# Designing a minibinder against a NifU C-terminal domain-containing protein

The target is the NIF system FeS cluster assembly NifU C-terminal domain-containing protein from the PVC group.

Target sequence: MTDQEILDALEVIMDDEVSPALASHGGGGVITKVEAGVVYIELEGGCKGCPGARMTMKNGIESLFKERVPAVKEVVDDTDHF

Starting binder sequence: NRLAAELEALFHRIMAEPSAAIIDRRLRAFLRIFADYQREVRDRGLDSPETGRMIRRNRNFTHMLKAKLAARQ

Folding the sequences together gives this model.
Amino acid sequence: MTDQEILDALEVIMDDEVSPALASHGGGGVITKVEAGVVYIELEGGCKGCPGARMTMKNGIESLFKERVPAVKEVVDDTDHF
Amino acid sequence: NRLAAELEALFHRIMAEPSAAIIDRRLRAFLRIFADYQREVRDRGLDSPETGRMIRRNRNFTHMLKAKLAARQ
């Protein structure tokens, strides 16, 4: 799968499952890019300022993405990359 | 790009709003502006990694705003 094909498949999962689940807990997340099978995400809202919660959310998202789209190699939390 | 900035500003205003009635009204405005942004990108051939990212960001904002409204009703 190309990086764009991975992104397109994951966006369906984001919209249908991940974003609603995060929103029910006051948080959010977005895929910023896919590069060489590595998925970059930014967390939004209440998830953003708590490193423990960010790690838990990133790990859960990574597990789900790898299960649904085997071409995914890794998920990287790119939140506040400044 | 002005519509994208307007959407982000409106998102933050709605997230800070305590009144369900005002949240509902402003969410309807947010959704209209987001639809306008998506149409402009499509109609003017502005598809790019950046506009794609903005669309994905505002889909996420939509989920967060709907959850906020639901929590206040």

All structures and outcomes here are computed predictions, not measurements, and real binding may differ.

## Around target E42 and E44

Q: What happens when F61R replaces a phenylalanine on the binder's third helix with arginine?

A: The mutant is a better predicted binder. F61 only grazes target E44, whereas R61 lies against it and forms a salt bridge, so a positive charge seems to suit this acidic spot better than an aromatic ring. Binder R57 gives up its own bridge to E44, while R59 gains contact with target D15 and N60 a hydrogen bond to target S19. F61R is carried forward.

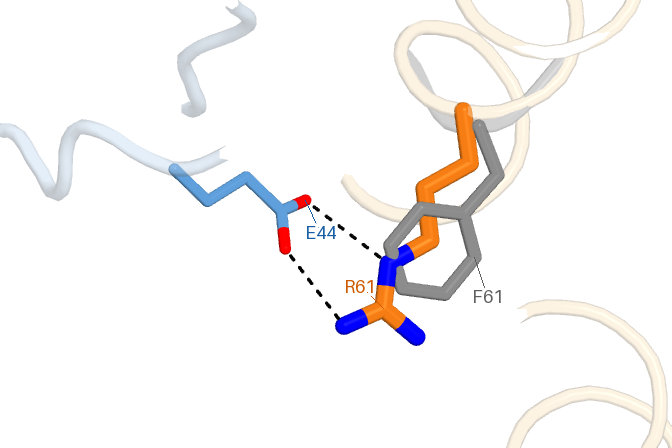
F61R beside target E44, with the old side chain in gray, the new one in orange and the target in blue. Each close-up shows one of several predicted models, with close polar atoms joined by dashes; some don't hold up in repeat predictions, and the text doesn't count them.

Q: How does M64W, about a turn further along the helix, fare?

A: It is strongly disfavored by the calculation. M64 rests against target G27, G28 and E44, but with tryptophan the binder has no reliable placement. Glycines leave the target's backbone exposed, and a flexible methionine probably fits against it where a bulky, rigid ring cannot.

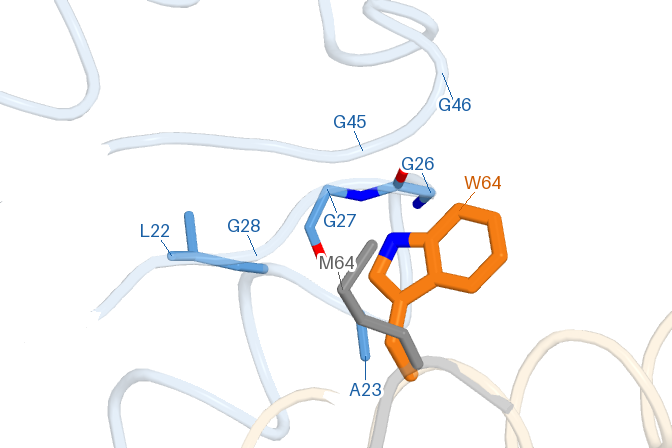
M64W laid onto the earlier design's pose, with target A23, G27, G28 and G45 among the residues shown.

Q: What if R56V and R57I make neighboring positions on the third helix hydrophobic?

A: The pair is expected to reduce affinity sharply. In the best design so far, R56 lies against target L7 and E11 and hydrogen bonds to the backbone of I31 and T32, while R57 forms a salt bridge with target E42. The new side chains can supply neither polar interaction, and no convincing complex emerges. Their separate effects cannot be told apart here.

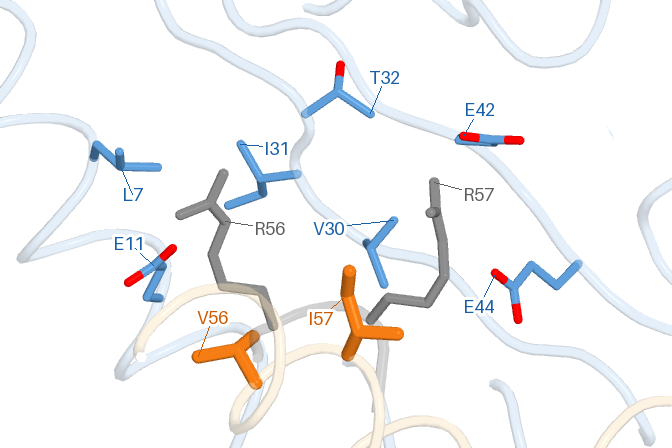
R56V and R57I with target L7, E11, I31, T32, E42 and E44.

Q: How does the design respond to R53V with R57D, a turn apart on that helix?

A: This mutant is a far poorer predicted binder, with no dependable binding position. Beforehand, R53 touches target T32 and R57 pairs with target E42. An aspartate at 57 would plausibly repel that glutamate, although the valine may share the blame.

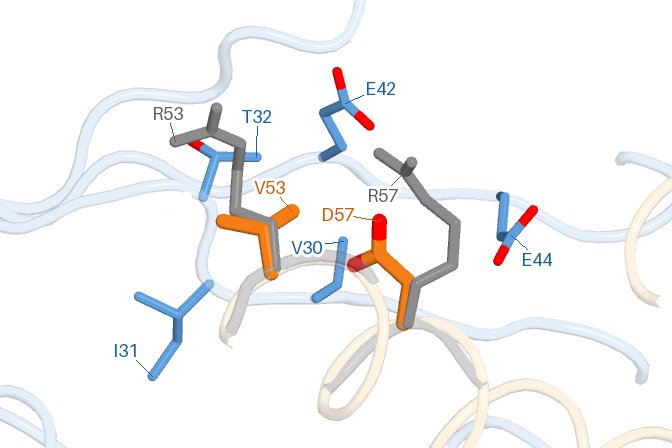
R53V and R57D laid onto the earlier design's pose, near target V30, T32, E42 and E44.

## Around target S19, A23 and G29

Q: What comes of combining A29E on the binder's second helix with A71R near the end of its third?

A: The combination is favored by the calculation. Neither alanine has a steady contact with the target, and E29 has none either, but the long R71 side chain reaches the backbone of target A23 and hydrogen bonds to it. That bond is a plausible source of the gain, though neither substitution is tested alone. Both are carried forward alongside F61R.

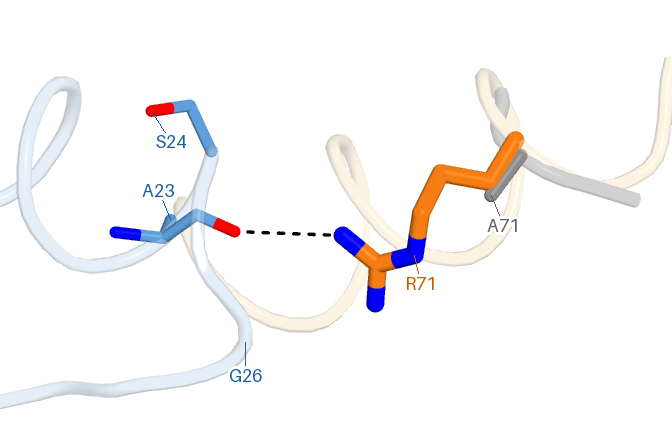
A71R with target A23, S24 and G26.

Q: What does N60R do in the middle of the third helix?

A: It is predicted to be severely damaging. N60 fits against target G28 and G29, hydrogen bonding to the G29 backbone and to S19. With arginine, the binder cannot be placed with confidence, which suggests too little room for a long side chain so close to the target's backbone.

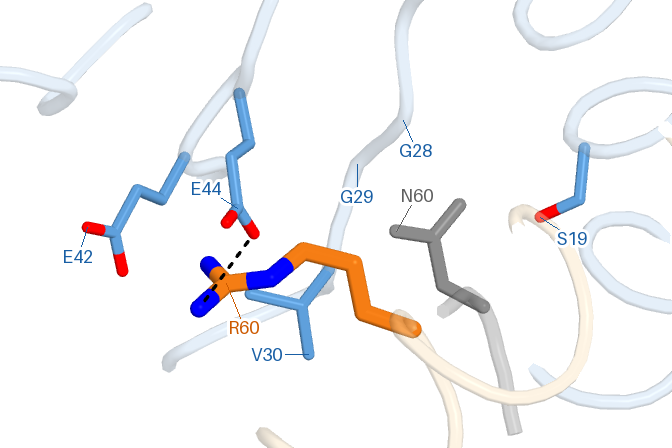
N60R among target S19, G28, G29, V30, E42 and E44.

## Along the target strand from G29 to T32

Q: How does the single substitution R57W compare with the best design so far?

A: It gives a much poorer predicted binder. The tryptophan lies across target V30, E42 and E44 but cannot keep the salt bridge to E42. Binder R56 loses its contact with target L7 and its bond to the T32 backbone, and takes over the bridge to target E11 from R59. The added packing apparently does not repay the lost charge pair and the disturbed neighbors.

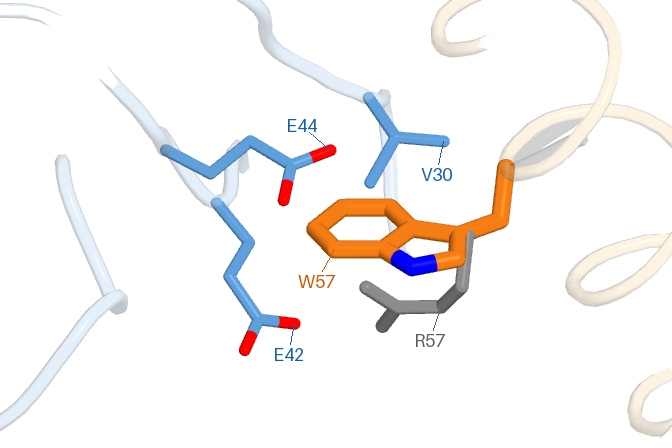
R57W with target V30, E42 and E44.

Q: And R53L, a turn earlier on the helix?

A: This substitution is expected to enhance affinity. R53 leans on target T32 without forming a salt bridge, while L53 keeps that contact and adds target V30. Leucine likely suits the nonpolar surface offered by the valine and the threonine's methyl group. R53L joins F61R, A29E and A71R in the best design so far.

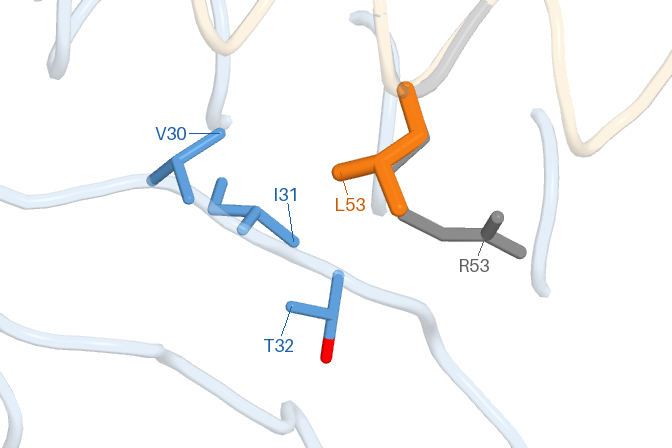
R53L beside target V30, I31 and T32.

Q: What does the same exchange do at position 56, as R56L?

A: The calculation strongly disfavors it. No reliable complex is found once the arginine that contacts target L7 and E11 and bonds to the I31 and T32 backbone is gone. Leucine offers nonpolar surface, but its side chain has no hydrogen bond donor, which this site probably needs.

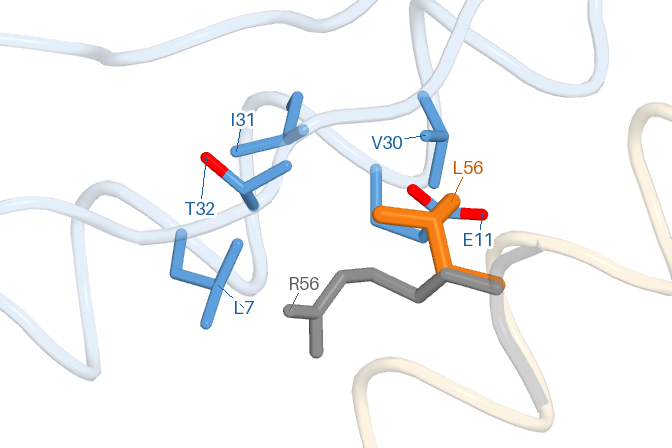
R56L laid onto the earlier design's pose, with target L7, E11, V30, I31 and T32.

Q: What about R56Y, which brings a ring and a hydroxyl group?

A: It too is predicted to be highly damaging, and the binder's position becomes uncertain. Tyrosine can donate a hydrogen bond, but its rigid, uncharged ring presumably cannot follow arginine's path past target L7 and E11 to the backbone of I31 and T32.

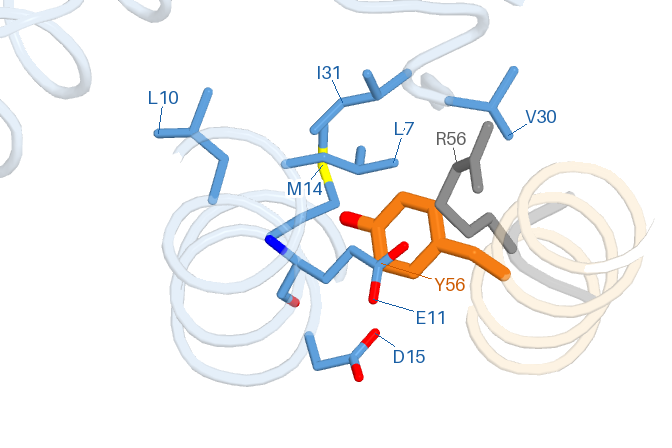
R56Y among target L7, L10, E11, M14, D15, V30 and I31.

Q: How does N60S, a change to a smaller polar residue, turn out?

A: It is predicted to be tolerated, with essentially no change. Serine keeps the hydrogen bond to the backbone of target G29, while losing the bond to S19 and the packing against G28 and G29. Taken with N60R, this suggests that small size and the backbone bond matter most here. The best design so far keeps N60.

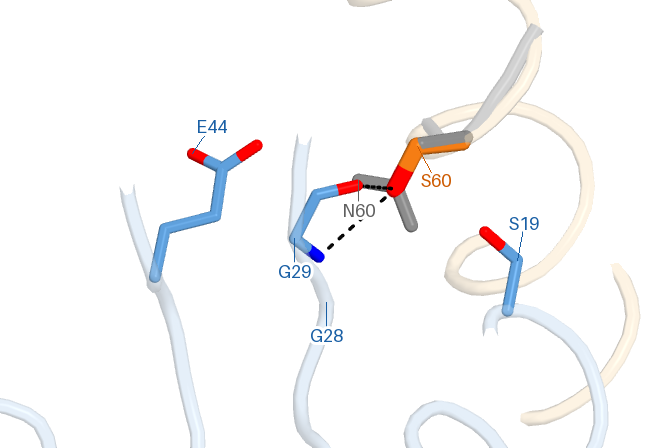
N60S with target S19, G28, G29 and E44.

## The target's helical surface and neighboring strands

Q: What follows from N1H at the binder's N-terminus together with H63Y on its third helix?

A: A large drop in affinity is expected. Position 1 has no lasting target contact in either form. Like H63, Y63 touches target S19 and P20 and bonds to the D15 backbone, but it lacks the hydrogen bond to the D15 side chain, and binder R59 loses contact with D15 too. A looser hold on that aspartate may be the cause, though H63Y is not tested alone.

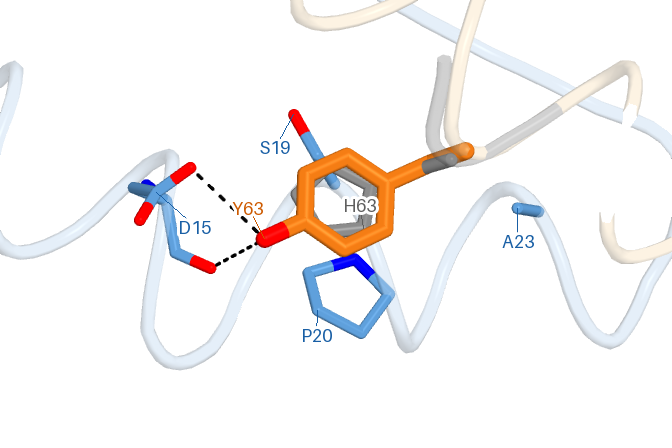
H63Y with target D15, S19 and P20.

Q: What is the effect of F11D on the binder's first helix?

A: The mutant is a poorer predicted binder. F11 only brushes target E44, and D11 makes no steady contact. Elsewhere, binder L53, N60 and R61 lose, respectively, packing with target V30, the bond to S19 and packing with E44, while binder R57 and N60 come to touch V30. The phenylalanine may help position the third helix.

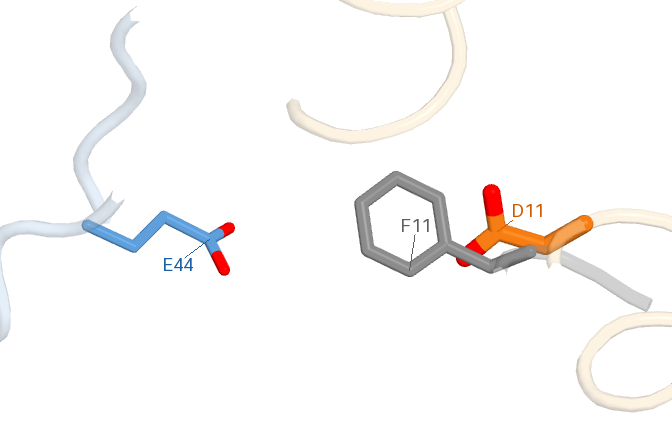
F11D and target E44.

Q: How does the third helix take R56P?

A: The substitution is heavily disfavored by the calculation. P56 touches target V30 in place of arginine's contacts with L7, E11, I31 and T32. Binder L53 also loses target V30, and R59 loses target E11 and D15. Proline cannot donate hydrogen bonds and may also distort the helix.

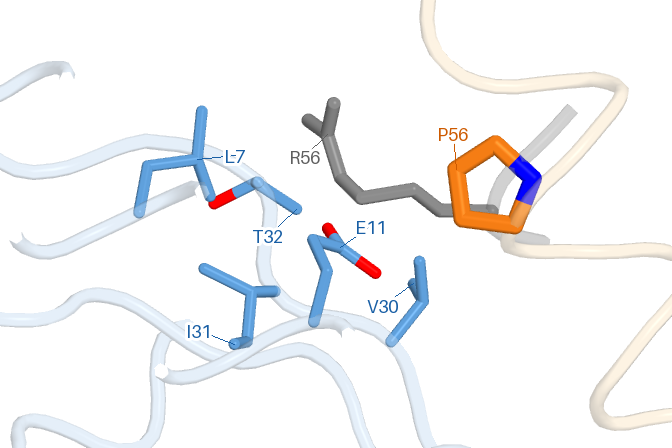
R56P with target L7, E11, V30, I31 and T32.

Q: What happens with H63L and A67T, a turn apart on the third helix?

A: Together they are predicted to be very damaging. L63 touches target S19 and A23 but gives up P20 and the hydrogen bonds to D15, while T67 rests on target A23 as alanine does. Binder R59 loses D15 and cedes its bridge with target E11 to R56, and R71 loses its bond to A23. The missing polar contacts probably matter, and either substitution could contribute.

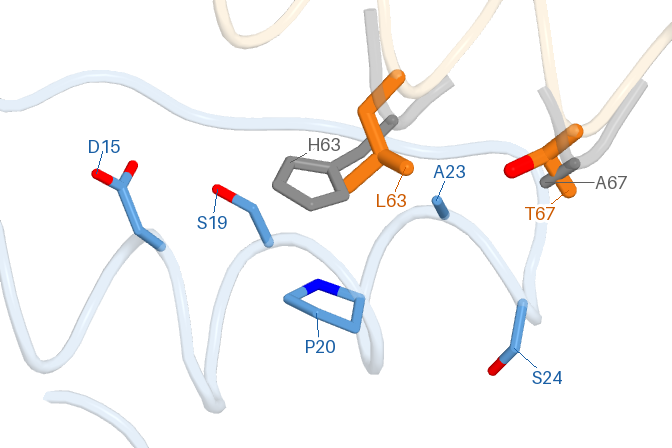
H63L and A67T with target D15, S19, P20, A23 and S24.

Q: What if A67T is paired with F11Y instead?

A: This pair is expected to reduce affinity. Y11 still just grazes target E44, and T67 still meets target A23. However, binder R71 moves its backbone bond from A23 to target S24, which it now lies against, and L53 loses target V30. Both mutants containing A67T lose the bond between R71 and A23, hinting that the branched threonine disturbs it, though its own cost is unresolved.

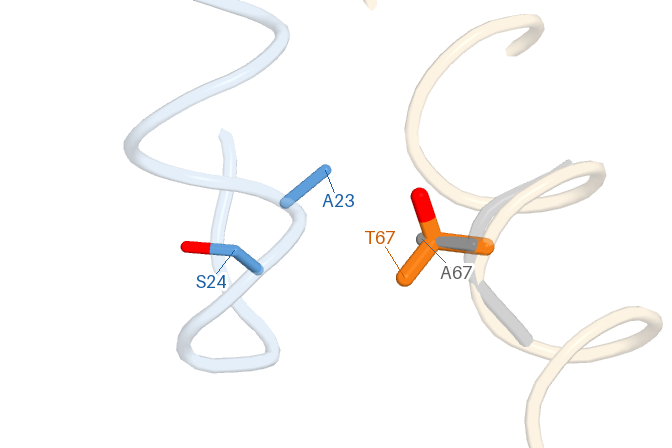
A67T beside target A23 and S24.

Q: How do L53T and R56Q, both neutral and polar, affect the design?

A: They make a far poorer predicted binder, for which no trustworthy complex appears. Threonine offers less nonpolar surface than leucine to target V30 and T32, and glutamine may be too short to span from target L7 and E11 to the I31 and T32 backbone. The result fits the other losses of R56, but cannot be assigned to that position alone.

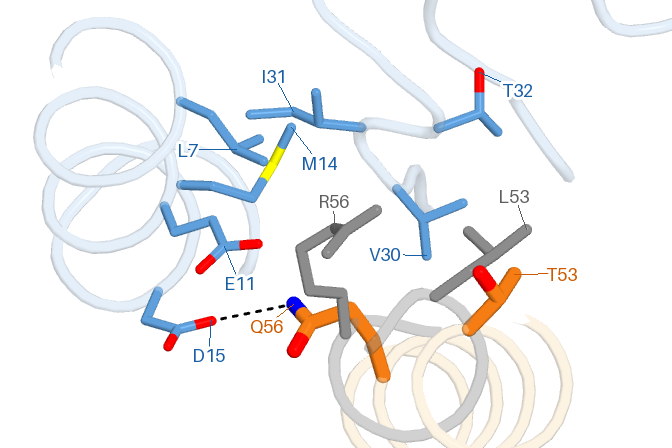
L53T and R56Q with target L7, E11, V30, I31 and T32.

Q: Where do F11I on the first helix and R57Q on the third lead?

A: The calculation disfavors this mutant by a wide margin. I11 loses phenylalanine's faint touch on target E44, and Q57 rests on target V30 instead of pairing with E42. Binder N60 and M64 both lose target G28, although R56 gains a bridge to target E11. The missing charge at 57 is a likely factor, and F11I may add to it.

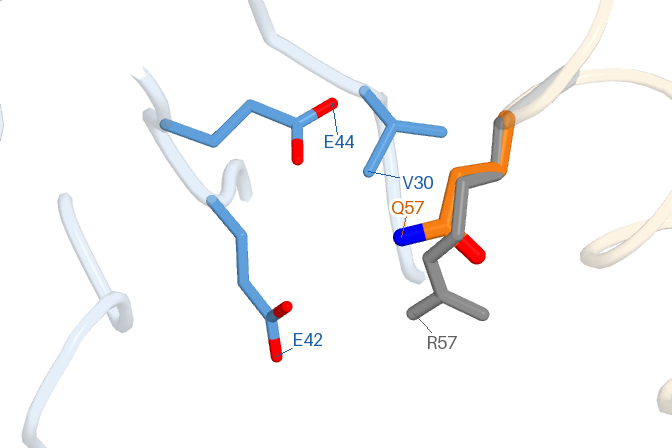
R57Q with target V30, E42 and E44.

Q: What results from H63S with A70R, toward the end of the third helix?

A: Predicted affinity falls steeply. S63 merely skims target A23, losing histidine's bonds to D15 and its packing against S19 and P20. Position 70 has no steady contact before or after. Binder R56 gains a bridge to target E11, but R59 again loses D15. Serine is probably too short to stand in for histidine, although an effect of A70R cannot be excluded.

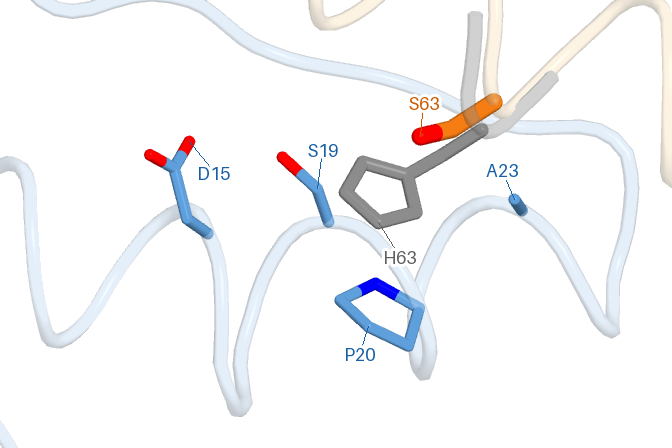
H63S with target D15, S19, P20 and A23.

## The whole interface

The best design overall carries A29E, R53L, F61R and A71R. It is a far better predicted binder than the start, and its interface is modelled with confidence.

Final binder sequence: NRLAAELEALFHRIMAEPSAAIIDRRLREFLRIFADYQREVRDRGLDSPETGLMIRRNRNRTHMLKAKLARRQ

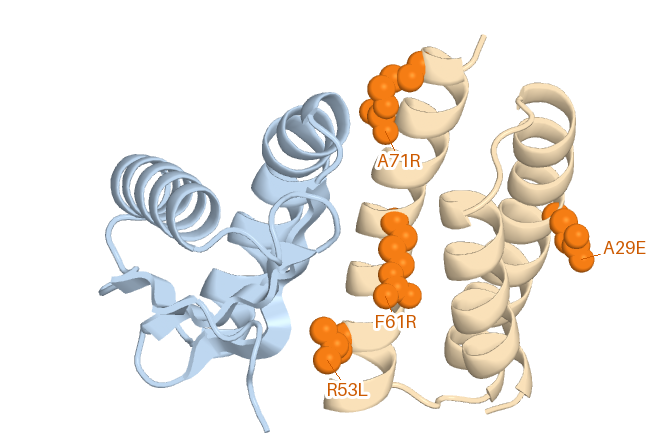
The final complex, with the target in pale blue, the binder in pale orange and the side chains that differ from the start as orange spheres.

The predictions favor a binder whose third helix meets the target's acidic residues with positive charges and its exposed backbone with hydrogen bond donors. Binder R57, R59 and R61 pair with target E42, E11 and E44, respectively. R56 bonds to the target backbone at I31 and T32, R71 does so at A23, and H63 holds target D15 while lying against S19 and P20.

Among these polar contacts, the calculation prefers leucine at binder position 53 against target V30 and T32, a small polar asparagine or serine at 60, and flexible methionine at 64 over the target's glycines. It also supports keeping binder F11 and, less certainly, A67. The changes it argues against are replacing R56, R57 or H63, putting aspartate at 11, and crowding positions 60 or 64 with larger side chains.